# A nanobody against an XRE family regulator from Thermosipho

Our target is a Thermosipho transcriptional regulator of the XRE family, or possibly one domain of it: MTLRELREKKMLTQQQLAKLIGVTQRTISAYEIGQAKPSLDVAIRLAKALGVSVEDVFEAWVEGKSSQSPSE

Our starting binder is this nanobody: QVQLQESGGGSVQAGGSLTLSCAASGYTSSTILLGWFRQAPGKENEGVAAIDVGDGSTTYADSVKGRFTISRDNAKDTVYLRMNSLKPEDTAIYYCASYGFDSSLDRFVWYWGQGTQVTVSS

Predicted complex (target, then binder):
Amino acid sequence: MTLRELREKKMLTQQQLAKLIGVTQRTISAYEIGQAKPSLDVAIRLAKALGVSVEDVFEAWVEGKSSQSPSE
Amino acid sequence: QVQLQESGGGSVQAGGSLTLSCAASGYTSSTILLGWFRQAPGKENEGVAAIDVGDGSTTYADSVKGRFTISRDNAKDTVYLRMNSLKPEDTAIYYCASYGFDSSLDRFVWYWGQGTQVTVSS
Repeated sequence: MTLRELREKKMLTQQQLAKLIGVTQRTISAYEIGQAKPSLDVAIRLAKALGVSVEDVFEAWVEGKSSQSPSE
Repeated sequence: QVQLQESGGGSVQAGGSLTLSCAASGYTSSTILLGWFRQAPGKENEGVAAIDVGDGSTTYADSVKGRFTISRDNAKDTVYLRMNSLKPEDTAIYYCASYGFDSSLDRFVWYWGQGTQVTVSS
């Protein structure tokens, strides 16, 4: 399950999730497509907002990155 | 503690309309969404609609967009789900729900009501 899927399962928009964890909507988008990696602190806040473990957040980020072909 | 009580469920023929109501109380400033989930027999629950308690923005599942409308009456602490153009596939138990921070769990969670049955017959 990707980060996008985890967020959507909770009925949260990118903007709402961004507000909950103190980042921008653009930053959430970057995490979801694998263009940025959340720091440990951010990953912990993501886990709390999404109601999952930090390990689940990391695995979801990896899955979303694998689903998005890096352009470079 | 959040308290949620649904009403308005029932049986209706395909193409019909039904409005669900939810009396929501006990939510705090940490509550950010009110909404509706549903669970059909033998299926996992799914989010149907949500409304942001701060700015009133709404989110819908793709399967109900254009047919369902969520609204909220702040003065009465009531959330509504207006369902139009109902299909047999909409048959499910519908749960009112509240999304907020739970200090005991140290995370954001959905709290659920008891559910109300909606049955759509062809």

The site includes the target's Lys10, Met11 and Leu12, helical Gln16 and Leu20, and Lys48 and Ala49 on another helix. All three nanobody CDR loops reach it. Numbering is sequential along each chain, with no antibody scheme.

Every structure and binding effect here comes from computation, not measurement. Each round changes the reference, our best nanobody so far, and the contact partners I name belong to the target unless I say otherwise.

## The CDRs and the target's helices

We begin with Y99I in CDR3, where tyrosine rests on Leu12 and hydrogen-bonds to the Ala49 backbone. In the model, the variant looks like a better binder and becomes the reference. Ile99 meets Leu20 and the pose shifts: the binder gains contacts with Lys10, Met11 and Gln16, while losing others, including its Asp106 salt bridge to Lys48. The smaller side chain may let the surfaces settle together differently.

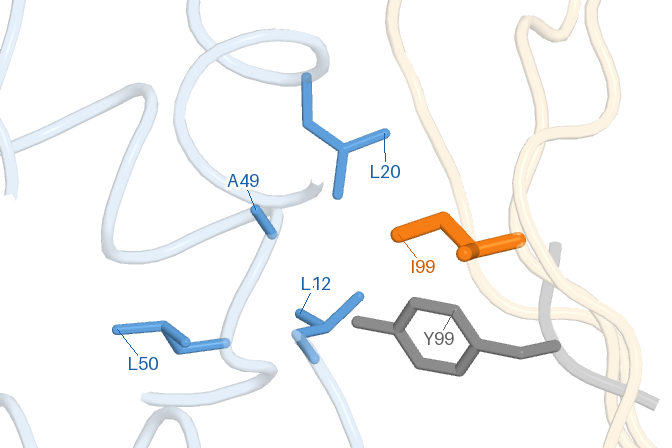
Y99I with the old side chain in gray, the new in orange, and target Leu12, Leu20, Ala49 and Leu50 in blue. These views use one predicted model apiece and draw its polar contacts as dashes; the text follows the consensus of the predictions, so the two can differ.

Next, D52E lengthens a CDR2 aspartate that hydrogen-bonds to Gln16. It likely disfavors complex formation, so Asp52 stays. Glutamate makes the same bond, perhaps at a greater cost in lost flexibility.

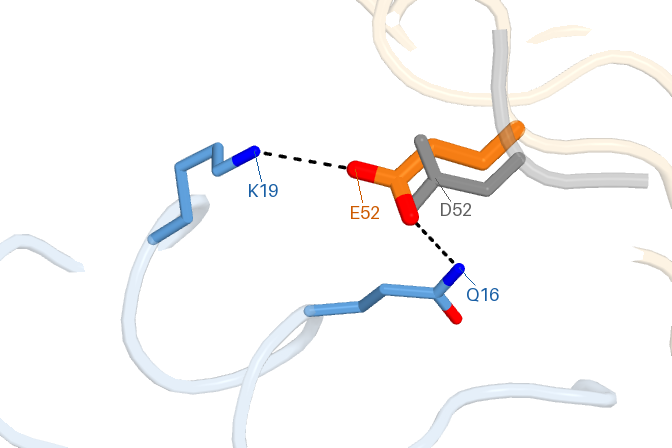
D52E beside target Gln16 and Lys19.

R107L replaces a CDR3 arginine lying against Lys48, positive charge beside positive charge. The variant is predicted to gain affinity, and we adopt it. Leu107 lies along Arg45 and Lys48, and the binder's Ile99 now reaches Ala49. Leucine probably removes repulsion while covering the hydrocarbon stems of those basic side chains.

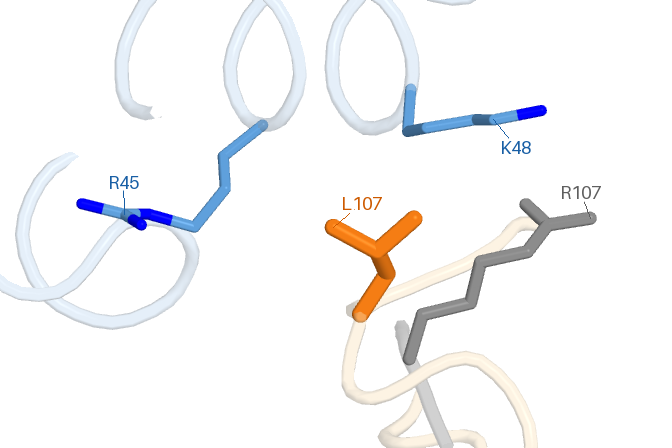
R107L beside target Arg45 and Lys48.

I99F puts a ring where isoleucine touches Leu20 and Ala49. Set against the reference, its computed binding is far inferior, so we keep isoleucine. Phe99 turns to Leu12, and several starting contacts return, including the salt bridge to Lys48, while the binder's Trp110 loses its hydrogen bond to Ala49. An aromatic ring here seems to push the complex back toward its earlier arrangement.

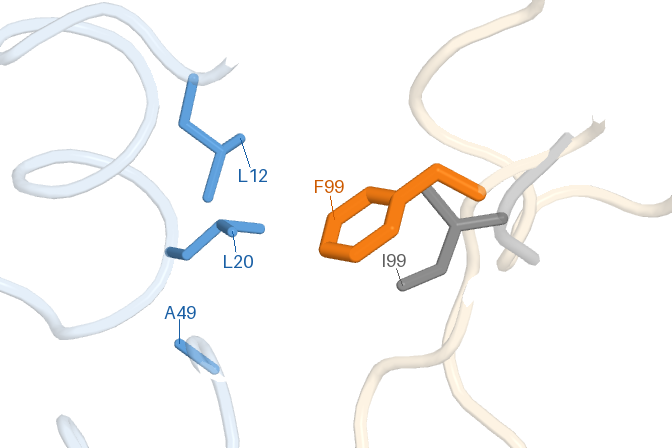
I99F with target Leu12, Leu20 and Ala49, the old binder laid onto the new pose.

Now take L33I and T59I together. Leu33 only grazes Lys10, Met11, Leu12 and Gln16, while Thr59 rests on Met11. Predicted binding deteriorates, and we keep neither. Ile33 presses on Gln16 and Ile59 stays on Met11, but we cannot tell which does the harm.

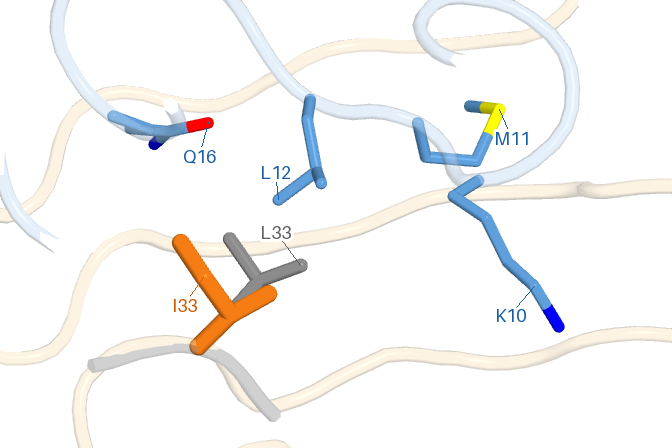
L33I near target Lys10, Met11, Leu12 and Gln16.

The next round combines I32A, L34M and F108Y. Ile32 touches Lys19 and Leu20, Leu34 has no lasting partner, and Phe108 sits on Leu20. This variant looks like a better binder in the model, and all three changes carry forward. Ala32 just brushes Leu20, Met34 still has no partner, and Tyr108 stays on Leu20. These contacts do not explain the gain or identify its source.

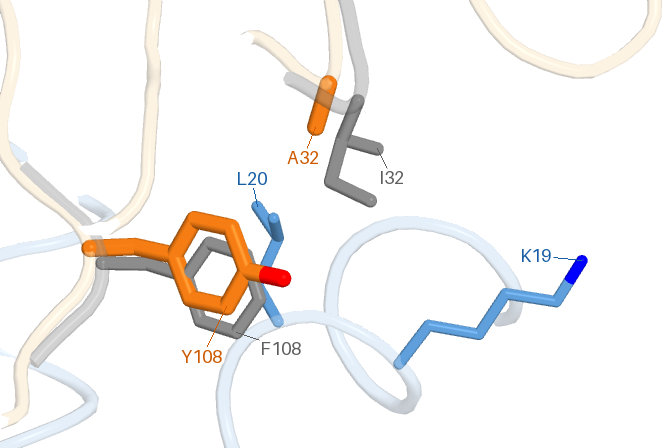
F108Y and I32A with target Lys19 and Leu20.

I99L swaps the isoleucine, now against Ala49, for its isomer. This likely disfavors complex formation strongly, and we drop it. Leu99 touches Leu12 and Leu20 instead. Since tyrosine, phenylalanine and leucine all trail isoleucine, I infer that its compact, beta-branched shape matters beyond being hydrophobic.

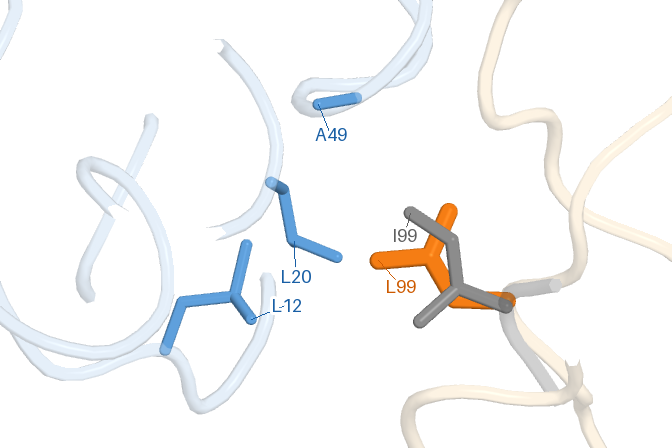
I99L among target Leu12, Leu20 and Ala49.

Then come A32P, D52L and T59V, at residues that respectively skim Leu20, hydrogen-bond to Gln16 and touch Met11. The variant is predicted to lose much affinity, so the reference stands. Each new side chain contacts the same partner, but leucine cannot hydrogen-bond to Gln16. That is a plausible cost, although proline could also strain CDR1.

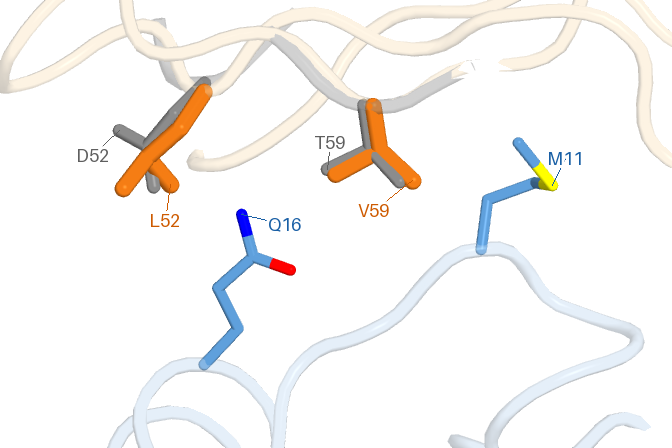
D52L and T59V with target Met11 and Gln16.

S29D adds a charge at a CDR1 position with no regular target contact. Its computed binding is indistinguishable from that of the reference, which we retain. Aspartate finds no partner either, presumably being too distant.

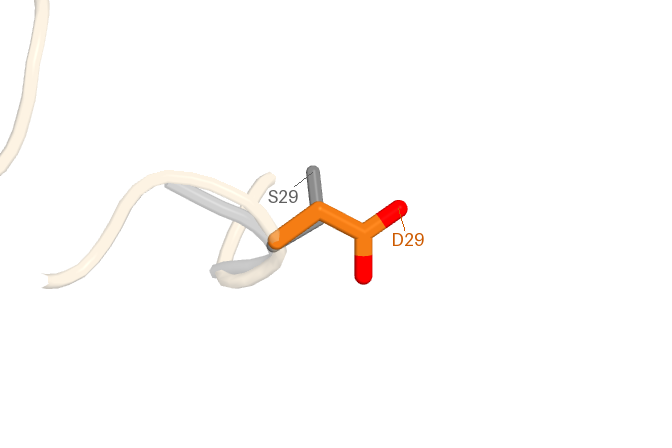
S29D, with no target residue close enough to draw.

## Around Leu20, Ala49 and the Met11 loop

Y108F removes the hydroxyl from the ring on Leu20. Predicted binding remains comparable, and Tyr108 stays. Phenylalanine covers Leu20 too, so the hydroxyl seems dispensable, and the earlier triple change probably owes its gain to I32A, L34M or both.

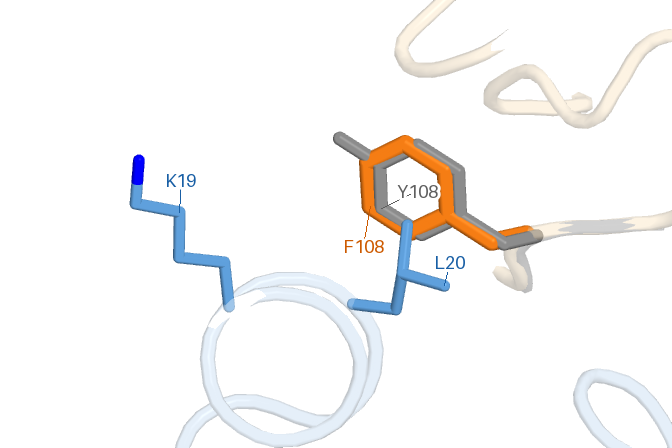
Y108F near target Lys19 and Leu20.

W110Y changes the CDR3 tryptophan that leans on Lys10 and hydrogen-bonds to the Ala49 backbone. The modelled variant looks like a far worse binder, and we set it aside. Tyrosine touches Lys10, Ala49, Leu50 and Gly51, but the hydrogen bond disappears, as does the contact between the binder's Ile99 and Ala49. Tryptophan's broad ring and its NH donor apparently fit in a way tyrosine cannot copy.

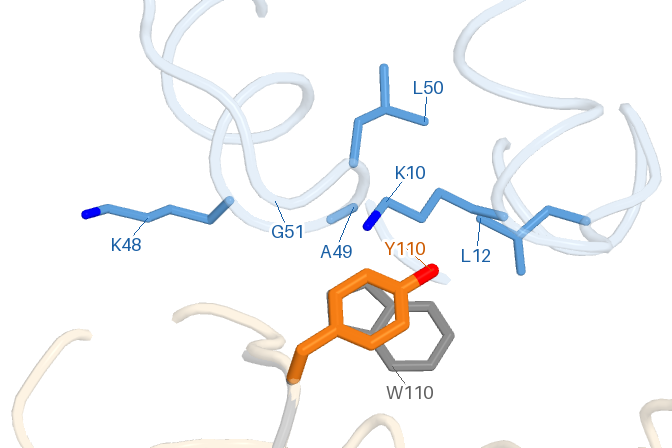
W110Y with target Lys10, Leu12 and Lys48 through Gly51.

We now combine A32S, L33V and Y108F. Ala32 lightly touches Leu20, Leu33 skims Met11, Leu12 and Gln16, and Tyr108 covers Leu20. The combination likely disfavors complex formation and is discarded. Val33 and the binder's Trp110 now sit on Leu12, with Val33 also on Gln16, while positions 32 and 108 keep their contacts. Because Y108F alone is neutral, suspicion falls on the CDR1 pair.

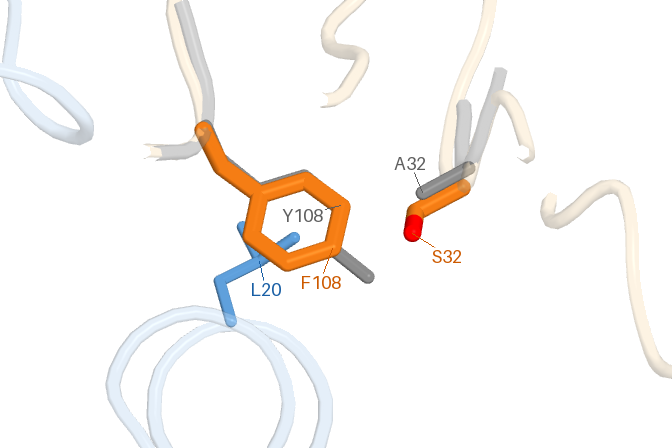
Y108F and A32S around target Leu20.

T59M lengthens the residue resting on Met11. The variant is expected to keep its affinity, and Thr59 remains. Methionine reaches Thr13 as well as Met11, but that extra contact seems to buy little.

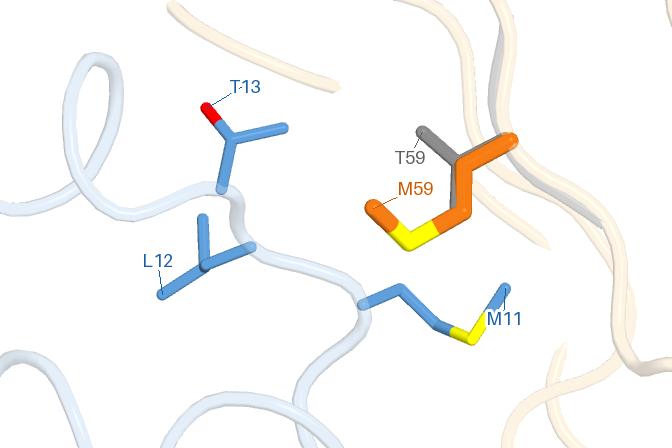
T59M beside target Met11, Leu12 and Thr13.

## CDR3 and the Lys48 helix

L107W enlarges the leucine lying on Arg45 and Lys48. Against the reference, its computed binding is inferior, so leucine stays. Tryptophan touches Ile44 and Lys48 but gives up Arg45, suggesting that the rigid ring follows this helix less well.

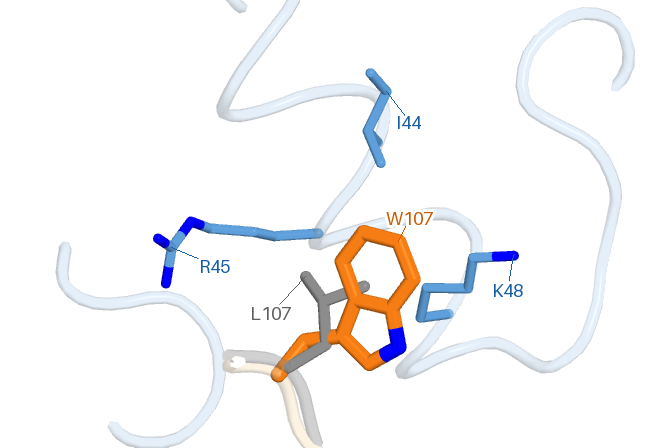
L107W against target Ile44, Arg45 and Lys48.

F101L and L105S change two CDR3 residues without persistent target contacts. Predicted binding improves, and this becomes the reference. Neither replacement gains a steady partner, so the contacts offer no explanation. An effect on the loop's shape is possible, and we cannot separate the two changes.

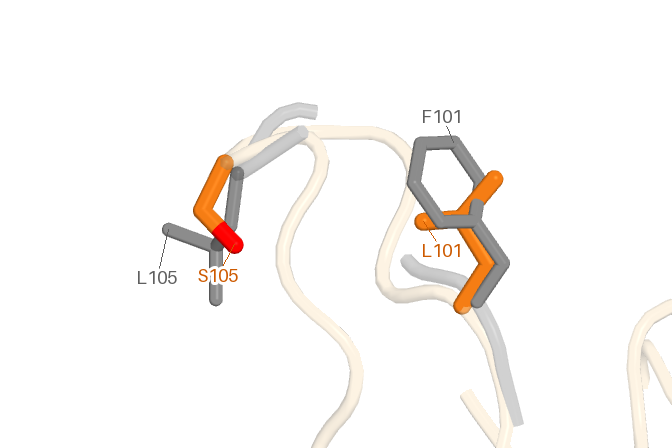
F101L and L105S, with no target residue near enough to draw.

Next are S57Y, I99F and L107W. Ser57 grazes Gln16, Ile99 touches Leu20 and Ala49, and Leu107 spans Ile44, Arg45 and Lys48. The modelled variant looks like a far worse binder, and we keep none of it. It has no reliable pose from which to read contacts. I99F and L107W each fared poorly alone, so we learn little about S57Y.

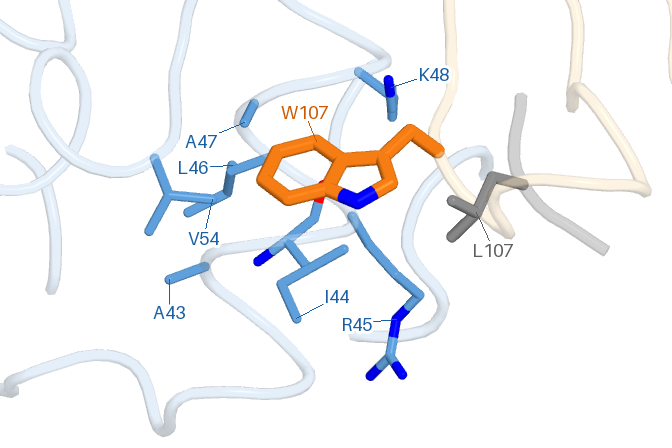
L107W with target Ala43 through Lys48 and Val54, the variant laid onto the earlier design's pose.

We try Y108F on the current reference, where tyrosine still covers Leu20. It likely leaves complex formation unaffected, so Tyr108 stays. Phenylalanine holds that contact, again suggesting that either ring serves.

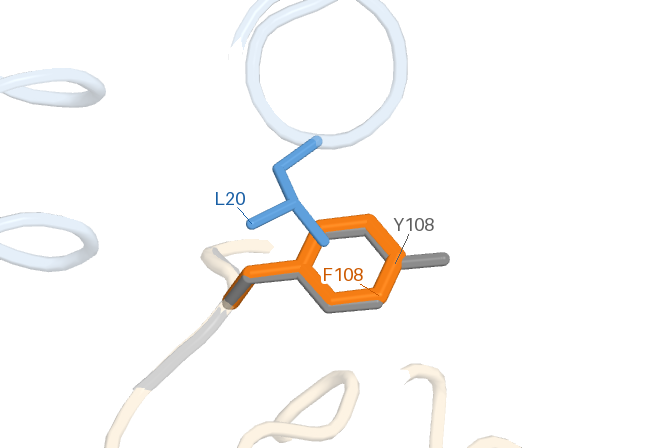
Y108F beside target Leu20.

## The whole interface

Our best design carries I32A, L34M, Y99I, F101L, L105S, R107L and F108Y: QVQLQESGGGSVQAGGSLTLSCAASGYTSSTALMGWFRQAPGKENEGVAAIDVGDGSTTYADSVKGRFTISRDNAKDTVYLRMNSLKPEDTAIYYCASIGLDSSSDLYVWYWGQGTQVTVSS

It is predicted to bind far better than the starting nanobody, with a confidently modelled interface.

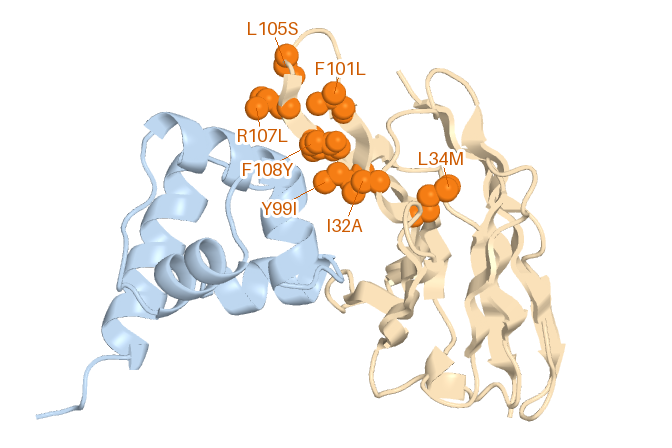
The final complex, target pale blue and binder pale orange, with side chains that differ from the start as orange spheres.

So what does this target want? The predictions favor a largely hydrophobic CDR3 face: isoleucine at 99 against the target's Leu20 and Ala49, leucine at 107 along its Ile44, Arg45 and Lys48, and tyrosine or phenylalanine at 108 on its Leu20. Tryptophan at 110 covers the target's Lys10 and bonds to its Ala49 backbone.

In CDR2, they favor a short aspartate at 52 for the target's Gln16, and accept threonine or methionine at 59 on its Met11. The binder's Phe37, Ala50 and Val109 add packing, and its Glu44 forms a salt bridge with the target's Lys9, though no round tests these four.

They argue against aromatics or leucine at 99, arginine or tryptophan at 107, glutamate at 52 and tyrosine at 110. Above all, they favor side chains whose shape and charge fit the site over ones that merely touch more of it.